# Designing a nanobody against a Cronobacter DUF4265 protein

The target is a DUF4265 domain-containing protein from Cronobacter.

Target sequence: MLNNSAFDSQYIKATYHLNQDDDGYELDNIPFFVYGVSKGDVLAFQKNKDEFVASSVLKNNGHSTMRMYMNVEHRKNAVIYALQLLGGFTNSAVTSPLFSLDIPPEISFAAIDRFLKEKMNEGILDYEDACLQHAGIDAERIKQCKALINIKYFNH

Starting nanobody, numbered sequentially along the chain: QVQLVESGGGLVQAGGSLRLSCAASGSSFIPLRMGWYRQAPGKERELVAAIFQSGSTRYADSVKGRFTISRDNAKNTVYLQMNSLKPEDTAVYYCNFITEDLSTPVNLAGSYWGKGTPVTVSS

Predicted starting complex, target first:
């Protein structure tokens, strides 16, 4: 049985912008393809042959990350704009219905989550939790989010 | 370079069942979401069901309880089991994969579509 400290997959391969820290490297962009990390987290890295791969999360910094999948693609820019007005930051590929959302620790997770749930119920988008660090989030939701991390690395 | 092929469509009477399949060929991608859309004549394409990398699923309200999406990761194949079909389900059904594209130095998300498989539900 994998334990939560075993979210120490020896390798996390993703696109990062990093600032070096005494304890590791701080992630300074919004993760796009991985679960279990957010902007501002401090990561341990290992050089594996010709690549620099994250091996564990050393410290969280309070950001939460979500991924949005647009079902009504022409509504994407309006949704992004609304999320930005709520205080979120987005990372989006130009032609993709997929984008990621950074929620800084000082920004209301509840307000953003309520907006996203409304749009999901309208059929405009689906969204998923990639990394949840805000206080006050339902414990079962956090547990399910952490299980996604284990499932992803276990299947790869 | 991912190619998607749908199968399993056809003509069926109301109340009947069909099972759609969509197989992906190609390499150098990681599926993030696999899904089924449908488009009836004169209407916009709409999401019917989706299955995420995590195994989580989503369904349009109009098909909840009647349709089931599933996947076979080893075969890069997604399925849609359609039960209790209604004339309103008549459409061309398209599969869609949203993937991480591993073929370039910059990992980008790609969206790939099948050519569609027609489904007709007669009353």
């Amino acid at each position: 049985m994998l334990n939560n400290s075993a979210f120490d997959s020896q390798y996390i391969k993703a696109t990062y912008h990093l600032n070096q820290d005494d304890d590791g490297y701080e992630l300074d962009n919004i993760p796009f393809f991985v679960y279990g990390v957010s902007k501002g987290d401090v990561l341990a890295f290992q050089k594996n042959k010709d690549e620099f791969v994250a091996s564990s999360v050393l410290k969280n910094n309070g950001h939460s990350t979500m991924r949005m999948y647009m079902n009504v693609e022409h509504r994407k820019n309006a949704v992004i704009y609304a999320l930005q007005l709520l205080g979120g930051f987005t990372n989006s590929a130009v032609t993709s219905p997929l984008f990621s959302l950074d929620i800084p620790p000082e920004i209301s997770f509840a307000a953003i989550d309520r907006f996203l749930k409304e749009k999901m119920n309208e059929g405009i988008l689906d969204y998923e939790d990639a990394c949840l660090q805000h206080a006050g989030i339902d414990a079962e939701r956090i547990k399910q989010c952490k299980a996604l991390i284990n499932i992803k690395y276990f299947n790869h | 370079q991912v190619q998607l092929v749908e199968s399993g469509g056809g003509l069926v009477q109301a109340g009947g069942s069909l099972r759609l399949s969509c197989a992906a060929s190609g390499s150098s991608f990681i599926p993030l979401r696999m899904g089924w859309y449908r488009q009836a004549p004169g209407k916009e394409r709409e999401l019917v069901a989706a299955i995420f990398q995590s195994g989580s699923t989503r369904y349009a309200d109009s098909v909840k309880g009647r349709f089931t999406i599933s996947r076979d990761n080893a075969k890069n194949t997604v399925y849609l089991q359609m039960n209790s079909l209604k004339p309103e389900d008549t459409a061309v059904y398209y599969c869609n994969f949203i993937t991480e594209d591993l073929s370039t130095p910059v990992n980008l998300a790609g969206s790939y579509w099948g050519k569609g498989t027609p489904v007709t539900v007669s009353s």

Every structure and binding effect described here is a computed prediction, not a measurement.

## CDR2 and its surroundings

Round 1. Imagine a binder that differs from the starting design only by S54N, in CDR2. How would its affinity compare?

Result: Higher predicted affinity. Ser54 packs against target Leu148. Asn54 instead packs against target Tyr35, makes a backbone hydrogen bond with it, and hydrogen-bonds to the backbone of Gln144. Binder Gln53 also engages Tyr35, so the longer amide may help seat the whole loop. This variant becomes the parent, the best design so far, on which the next round builds.

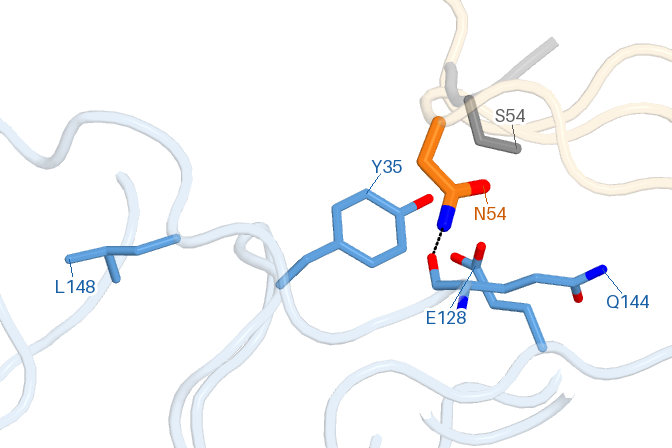
S54N near target Tyr35, Gln144 and Leu148, with the old side chain gray, the new one orange and target residues blue. Dashes in these pictures mark polar contacts in a single prediction; the text counts only contacts that most of the models share.

Round 2. Is a variant with F52N and R58W, both in CDR2, worth pursuing?

Result: No, it is predicted to bind far worse. Phe52 packs against target Tyr69, Tyr127 and Glu128, whereas Asn52 only grazes Asp126. Arg58 lies against target Met120 and Tyr127, hydrogen-bonds to the Tyr127 backbone and forms a salt bridge with Asp129, despite the like charge of Arg141 nearby. The binder shifts, and Trp58 meets target Asn71 and Gly123 instead. Either substitution could be responsible.

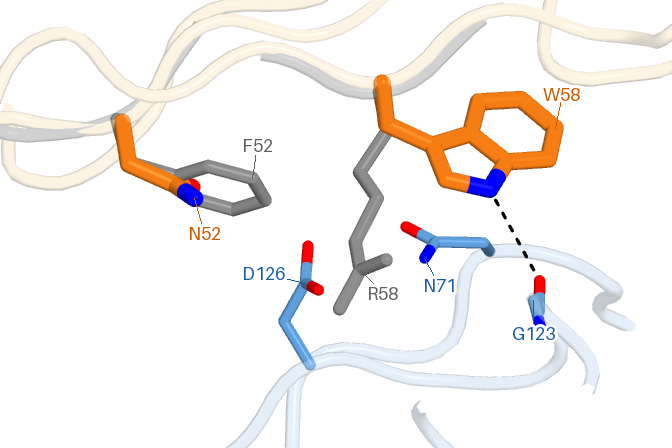
F52N and R58W near target Asn71, Gly123 and Asp126, with the old binder laid onto the new pose.

Round 3. What is the impact of pairing R58W with A109V, in CDR3?

Result: Strongly negative, by prediction. No reliable binding arrangement emerges. In the parent, Ala109 makes a backbone hydrogen bond to target Ser96 and packs against Pro97 and Leu98. Tryptophan cannot replace Arg58's salt bridge and features in both setbacks, which makes it a suspect, although it is not tested alone.

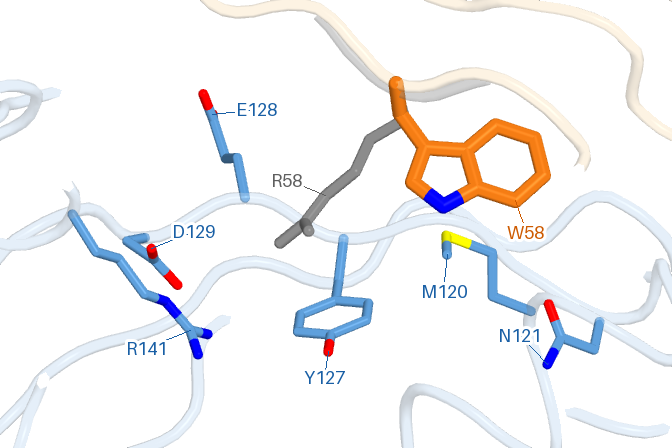
R58W near target Met120, Tyr127, Asp129 and Arg141, with the variant laid onto the earlier design's pose.

Round 4. Would swapping the parent for the F52V variant improve our hit?

Result: No, it is a large predicted setback. This substitution alone leaves the complex without a dependable pose. Valine is still hydrophobic, but is probably too short to span target Tyr69, Tyr127 and Glu128 as the phenyl ring does.

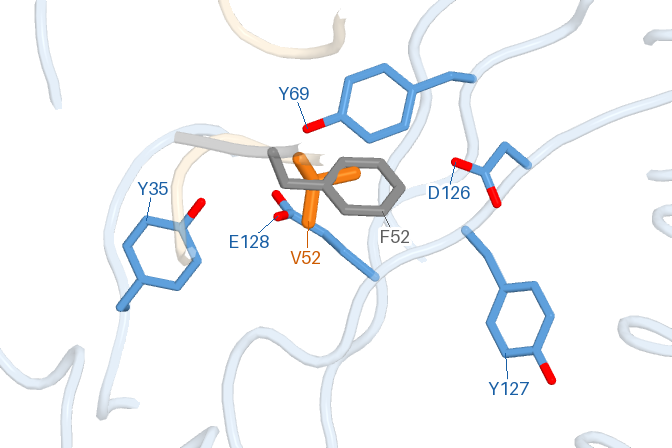
F52V near target Tyr69, Tyr127 and Glu128.

## The loops around target Phe33 and Tyr35

Round 5. If the parent acquires L32P, in CDR1, which way does binding move?

Result: Sharply downward, the prediction says. Binder Leu32 packs against target Phe33 and Tyr69, and with proline the binder cannot be placed with confidence. Proline has less reach and restricts the backbone, either of which could disturb this aromatic contact.

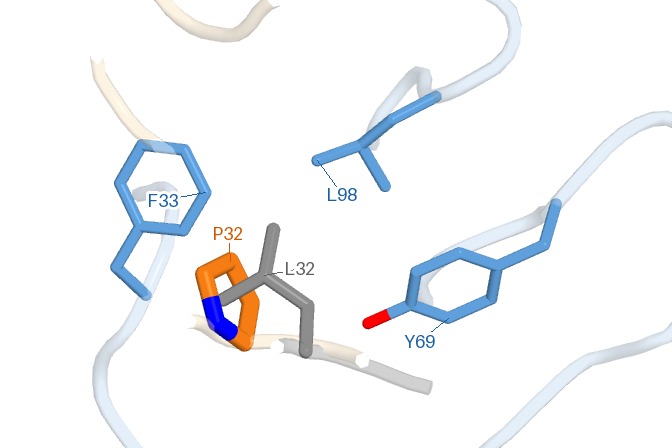
L32P near target Phe33, Tyr69 and Leu98.

Round 6. Do Q53R, in CDR2, and A109V together improve the fit?

Result: Yes, predicted binding improves. Arg53 keeps glutamine's packing and backbone hydrogen bond with target Tyr35. Val109 gives up alanine's contacts with target Ser96 and Leu98 but packs against Phe33 and Pro97, a nonpolar surface that plausibly suits it. Binder Glu100 leaves Phe33 for a salt bridge with target Lys13.

Neither substitution can claim the gain alone, but valine's presence here strengthens the case against Trp58 in round 3. Both enter the parent.

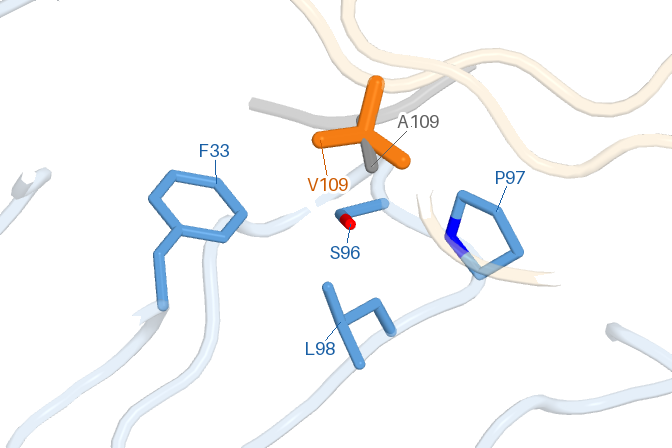
A109V near target Phe33, Ser96, Pro97 and Leu98.

Round 7. Suppose the only change is L108Y, in CDR3. How would affinity compare?

Result: Predicted affinity is roughly unchanged. Neither residue makes lasting contact with the target, which may explain the indifference. The pose does shift, bringing binder Ala50 against target Asp126 and breaking the Glu100 salt bridge. The parent keeps Leu108.

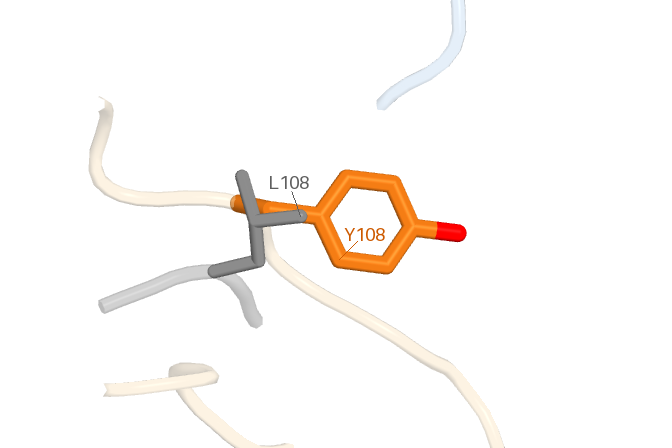
L108Y, with no target residue close enough to be drawn.

## The edge of CDR2 and the base of CDR3

Round 8. Is S56L, in CDR2, worth pursuing?

Result: No, modelled binding is much weaker. Ser56 only brushes target Gln144, and Leu56 packs against it. Yet the binder moves, and its Glu100 loses target Lys13. Round 7 loses that bridge at little cost, so the contacts do not fully explain this drop. Extra bulk at position 56 may push the binder out of place.

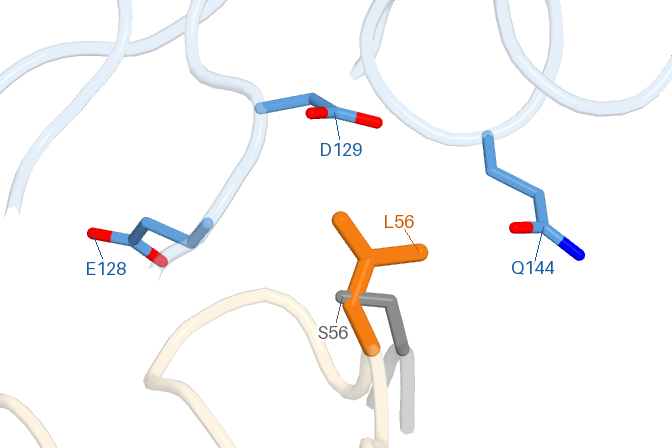
S56L near target Glu128, Asp129 and Gln144.

Round 9. How would you describe the impact of T99I with E100L, both in CDR3?

Result: Positive, according to the prediction. Position 99 has no stable target contact before or after. Leu100 trades the Lys13 salt bridge for packing against target Ile12 and Phe33, and binder Ile30 also settles against Ile12. A small hydrophobic cluster may be worth more than a salt bridge here, though an indirect contribution from Ile99 remains possible. Both substitutions join the parent.

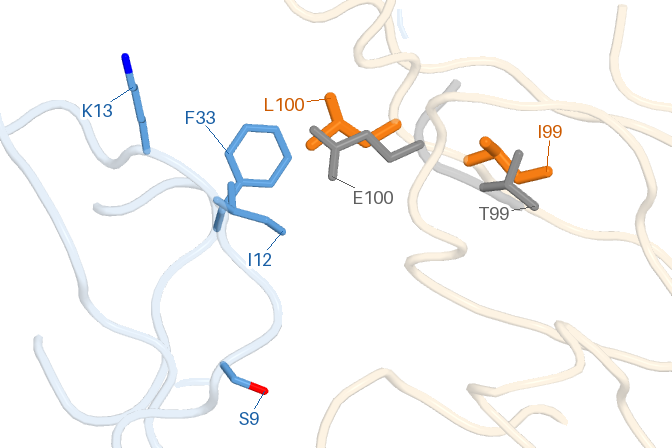
T99I and E100L near target Ile12, Lys13 and Phe33.

Round 10. Would taking R58D together with V109T improve our hit?

Result: No, the computed setback is severe. No convincing pose is found. Aspartate puts a negative charge where Arg58 pairs with target Asp129. Threonine adds a hydroxyl where Val109 now packs against target Phe33, Pro97 and Leu98. Both look chemically unfavorable, and their effects cannot be separated.

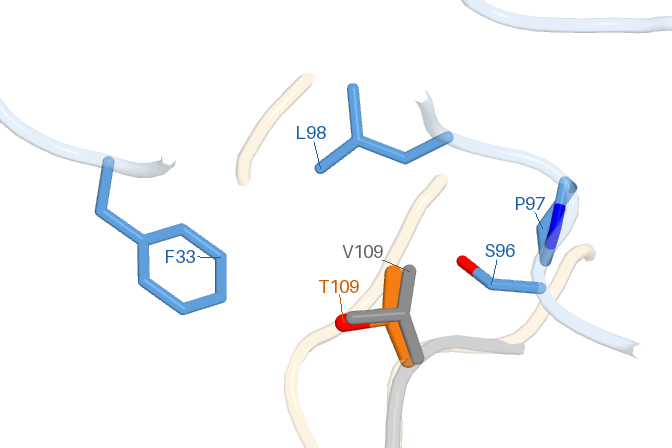
V109T near target Phe33, Pro97 and Leu98, with the variant laid onto the earlier design's pose.

## The central strands and their flanks

Round 11. If the parent acquires R33Q, in CDR1, along with F52Y, which way does binding move?

Result: Far downward, in the prediction. Binder Arg33 packs against target Tyr69, hydrogen-bonds to Asn71 and forms a salt bridge with Asp126. Glutamine lacks that charge, while Tyr52 adds a hydroxyl to a closely packed ring. The variant has no trustworthy pose, and either change might account for that.

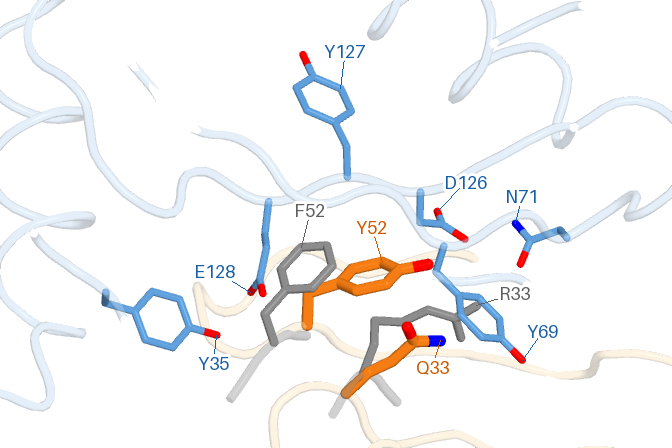
R33Q and F52Y near target Tyr69, Asn71, Asp126, Tyr127 and Glu128.

Round 12. Do S56R and L100E improve complementarity?

Result: No, predicted binding worsens greatly. Unlike serine, Arg56 forms a salt bridge with target Asp129 and a hydrogen bond to Gln144. But the pose shifts, and binder Tyr37 loses its hydrogen bond to target Asp126. Glu100 keeps target Phe33, while both it and binder Ile30 lose Ile12. The cost may come from breaking that cluster, from bulk at position 56, or from both.

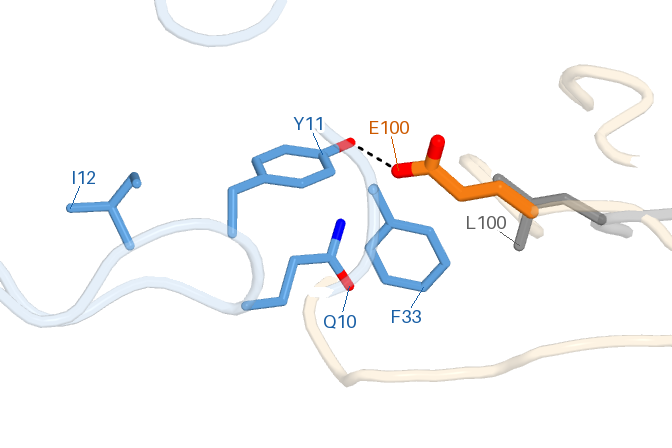
L100E near target Gln10, Tyr11, Ile12 and Phe33.

Round 13. Imagine restoring two starting residues with R53Q and N54S. How would affinity compare?

Result: Much lower predicted affinity. In the current parent, Arg53 packs against target Ile12 and Tyr35 and hydrogen-bonds to the Phe33 backbone, whereas Gln53 scarcely reaches Tyr35. Ser54 retains asparagine's packing on target Tyr35 and Leu148 and adds a hydrogen bond to Glu128. The contacts point toward losing arginine as the main cost, but round 1 suggests Asn54 matters too.

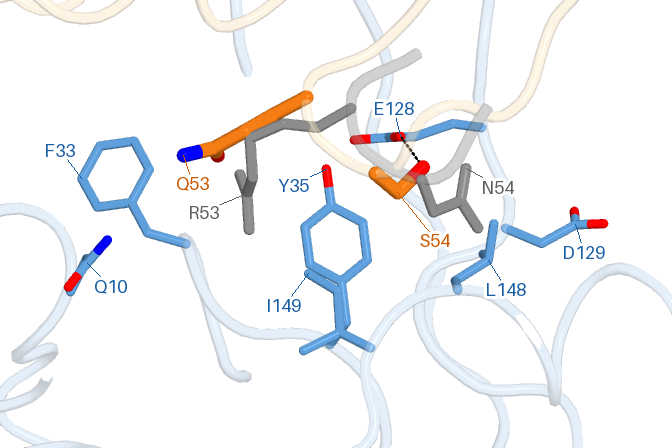
R53Q and N54S near target Phe33, Tyr35, Glu128 and Leu148.

## Around target Pro97 and Tyr69

Round 14. Is G110V, in CDR3, worth pursuing?

Result: Not for binding, which is predicted to stay about level. Both residues merely skim target Pro97, so the added side chain seems to find little to grip. Binder Leu100 loses its contact with target Phe33 without evident cost. Gly110 stays.

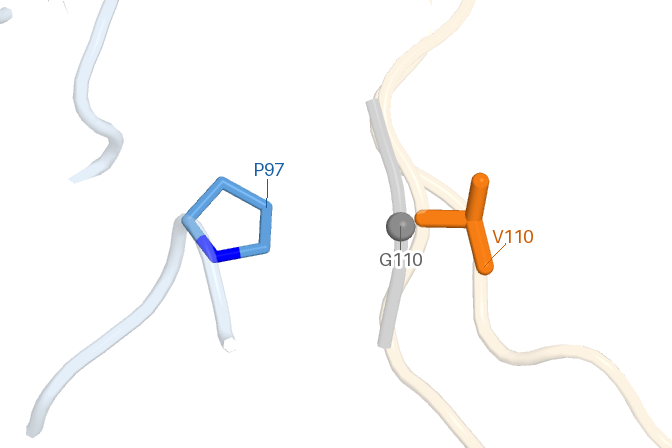
G110V near target Pro97.

Round 15. What is the impact of N96T with V109W, both in CDR3?

Result: Strongly negative, as modelled. Binder Asn96 has only a faint contact with target Asn71, and threonine has no steady one. Trp109 spreads across target Phe32, Phe33, Ala93, Ser96 and Leu98, but loses Pro97. The pose shifts, and binder Ile30 and Leu100 both leave target Ile12. The large ring may pry that cluster apart, although N96T could contribute.

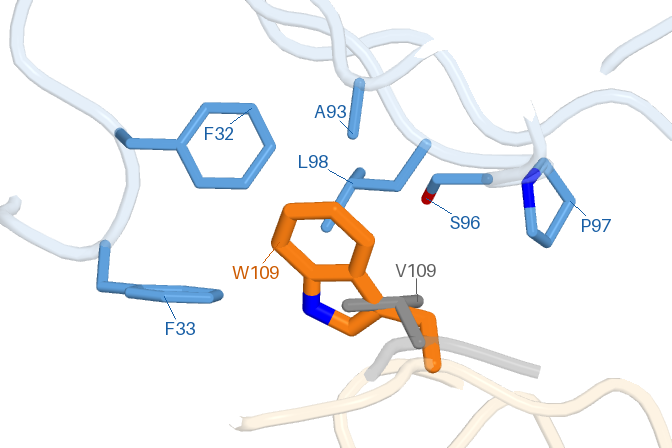
V109W near target Phe32, Phe33, Ala93, Ser96, Pro97 and Leu98.

Round 16. Would swapping the parent for the R33I variant improve our hit?

Result: No, a major setback is predicted. No credible pose remains. Isoleucine can supply neither the salt bridge to target Asp126 nor the hydrogen bond to Asn71. Together with round 11, this suggests that the site needs arginine's charge and reach.

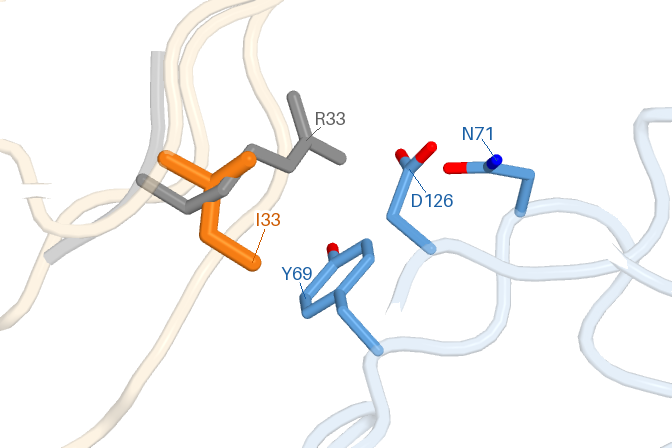
R33I near target Tyr69, Asn71 and Asp126.

## What this target wants from a binder

The best design is the round 9 parent, carrying Q53R, S54N, T99I, E100L and A109V. It is predicted to bind far better than the start, with a confidently modelled interface.

Final sequence: QVQLVESGGGLVQAGGSLRLSCAASGSSFIPLRMGWYRQAPGKERELVAAIFRNGSTRYADSVKGRFTISRDNAKNTVYLQMNSLKPEDTAVYYCNFIILDLSTPVNLVGSYWGKGTPVTVSS

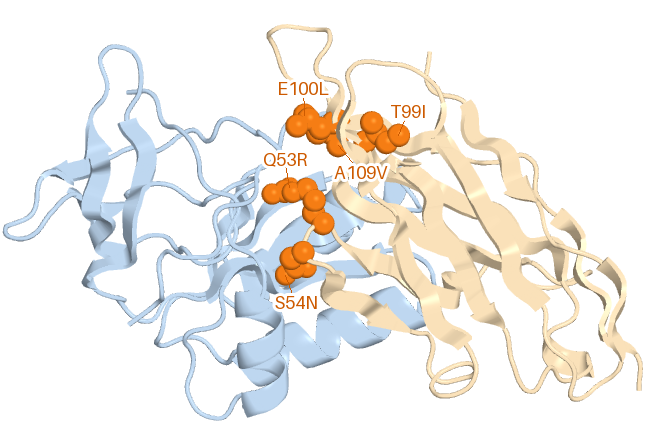
The final complex, with the target pale blue, the binder pale orange and side chains that differ from the start as orange spheres.

The predictions favor a binder that keeps Arg33 against target Asp126 and Asn71, and Phe52 across target Tyr69, Tyr127 and Glu128. Binder Arg58, paired with target Asp129, also appears important, though it is never changed alone. Framework residues Tyr37, Leu47 and Asp61 add contacts with target Asn71, Met120 and Lys117, respectively.

Around target Tyr35, the preferred side chains are polar ones with enough reach, Arg53 and Asn54. The patch formed by target Ile12, Phe33, Pro97 and Leu98 favors medium-sized hydrophobic partners: binder Ile30, Leu32, Ile98, Leu100 and Val109.

The predictions argue against proline at binder position 32, a smaller residue at 52, bulk at 56 and replacing either central arginine. More tentatively, they disfavor polar or very large residues at 109. The changes tried at 108 and 110 offer no predicted gain, and a new contact seems worth little if it displaces those already holding the binder.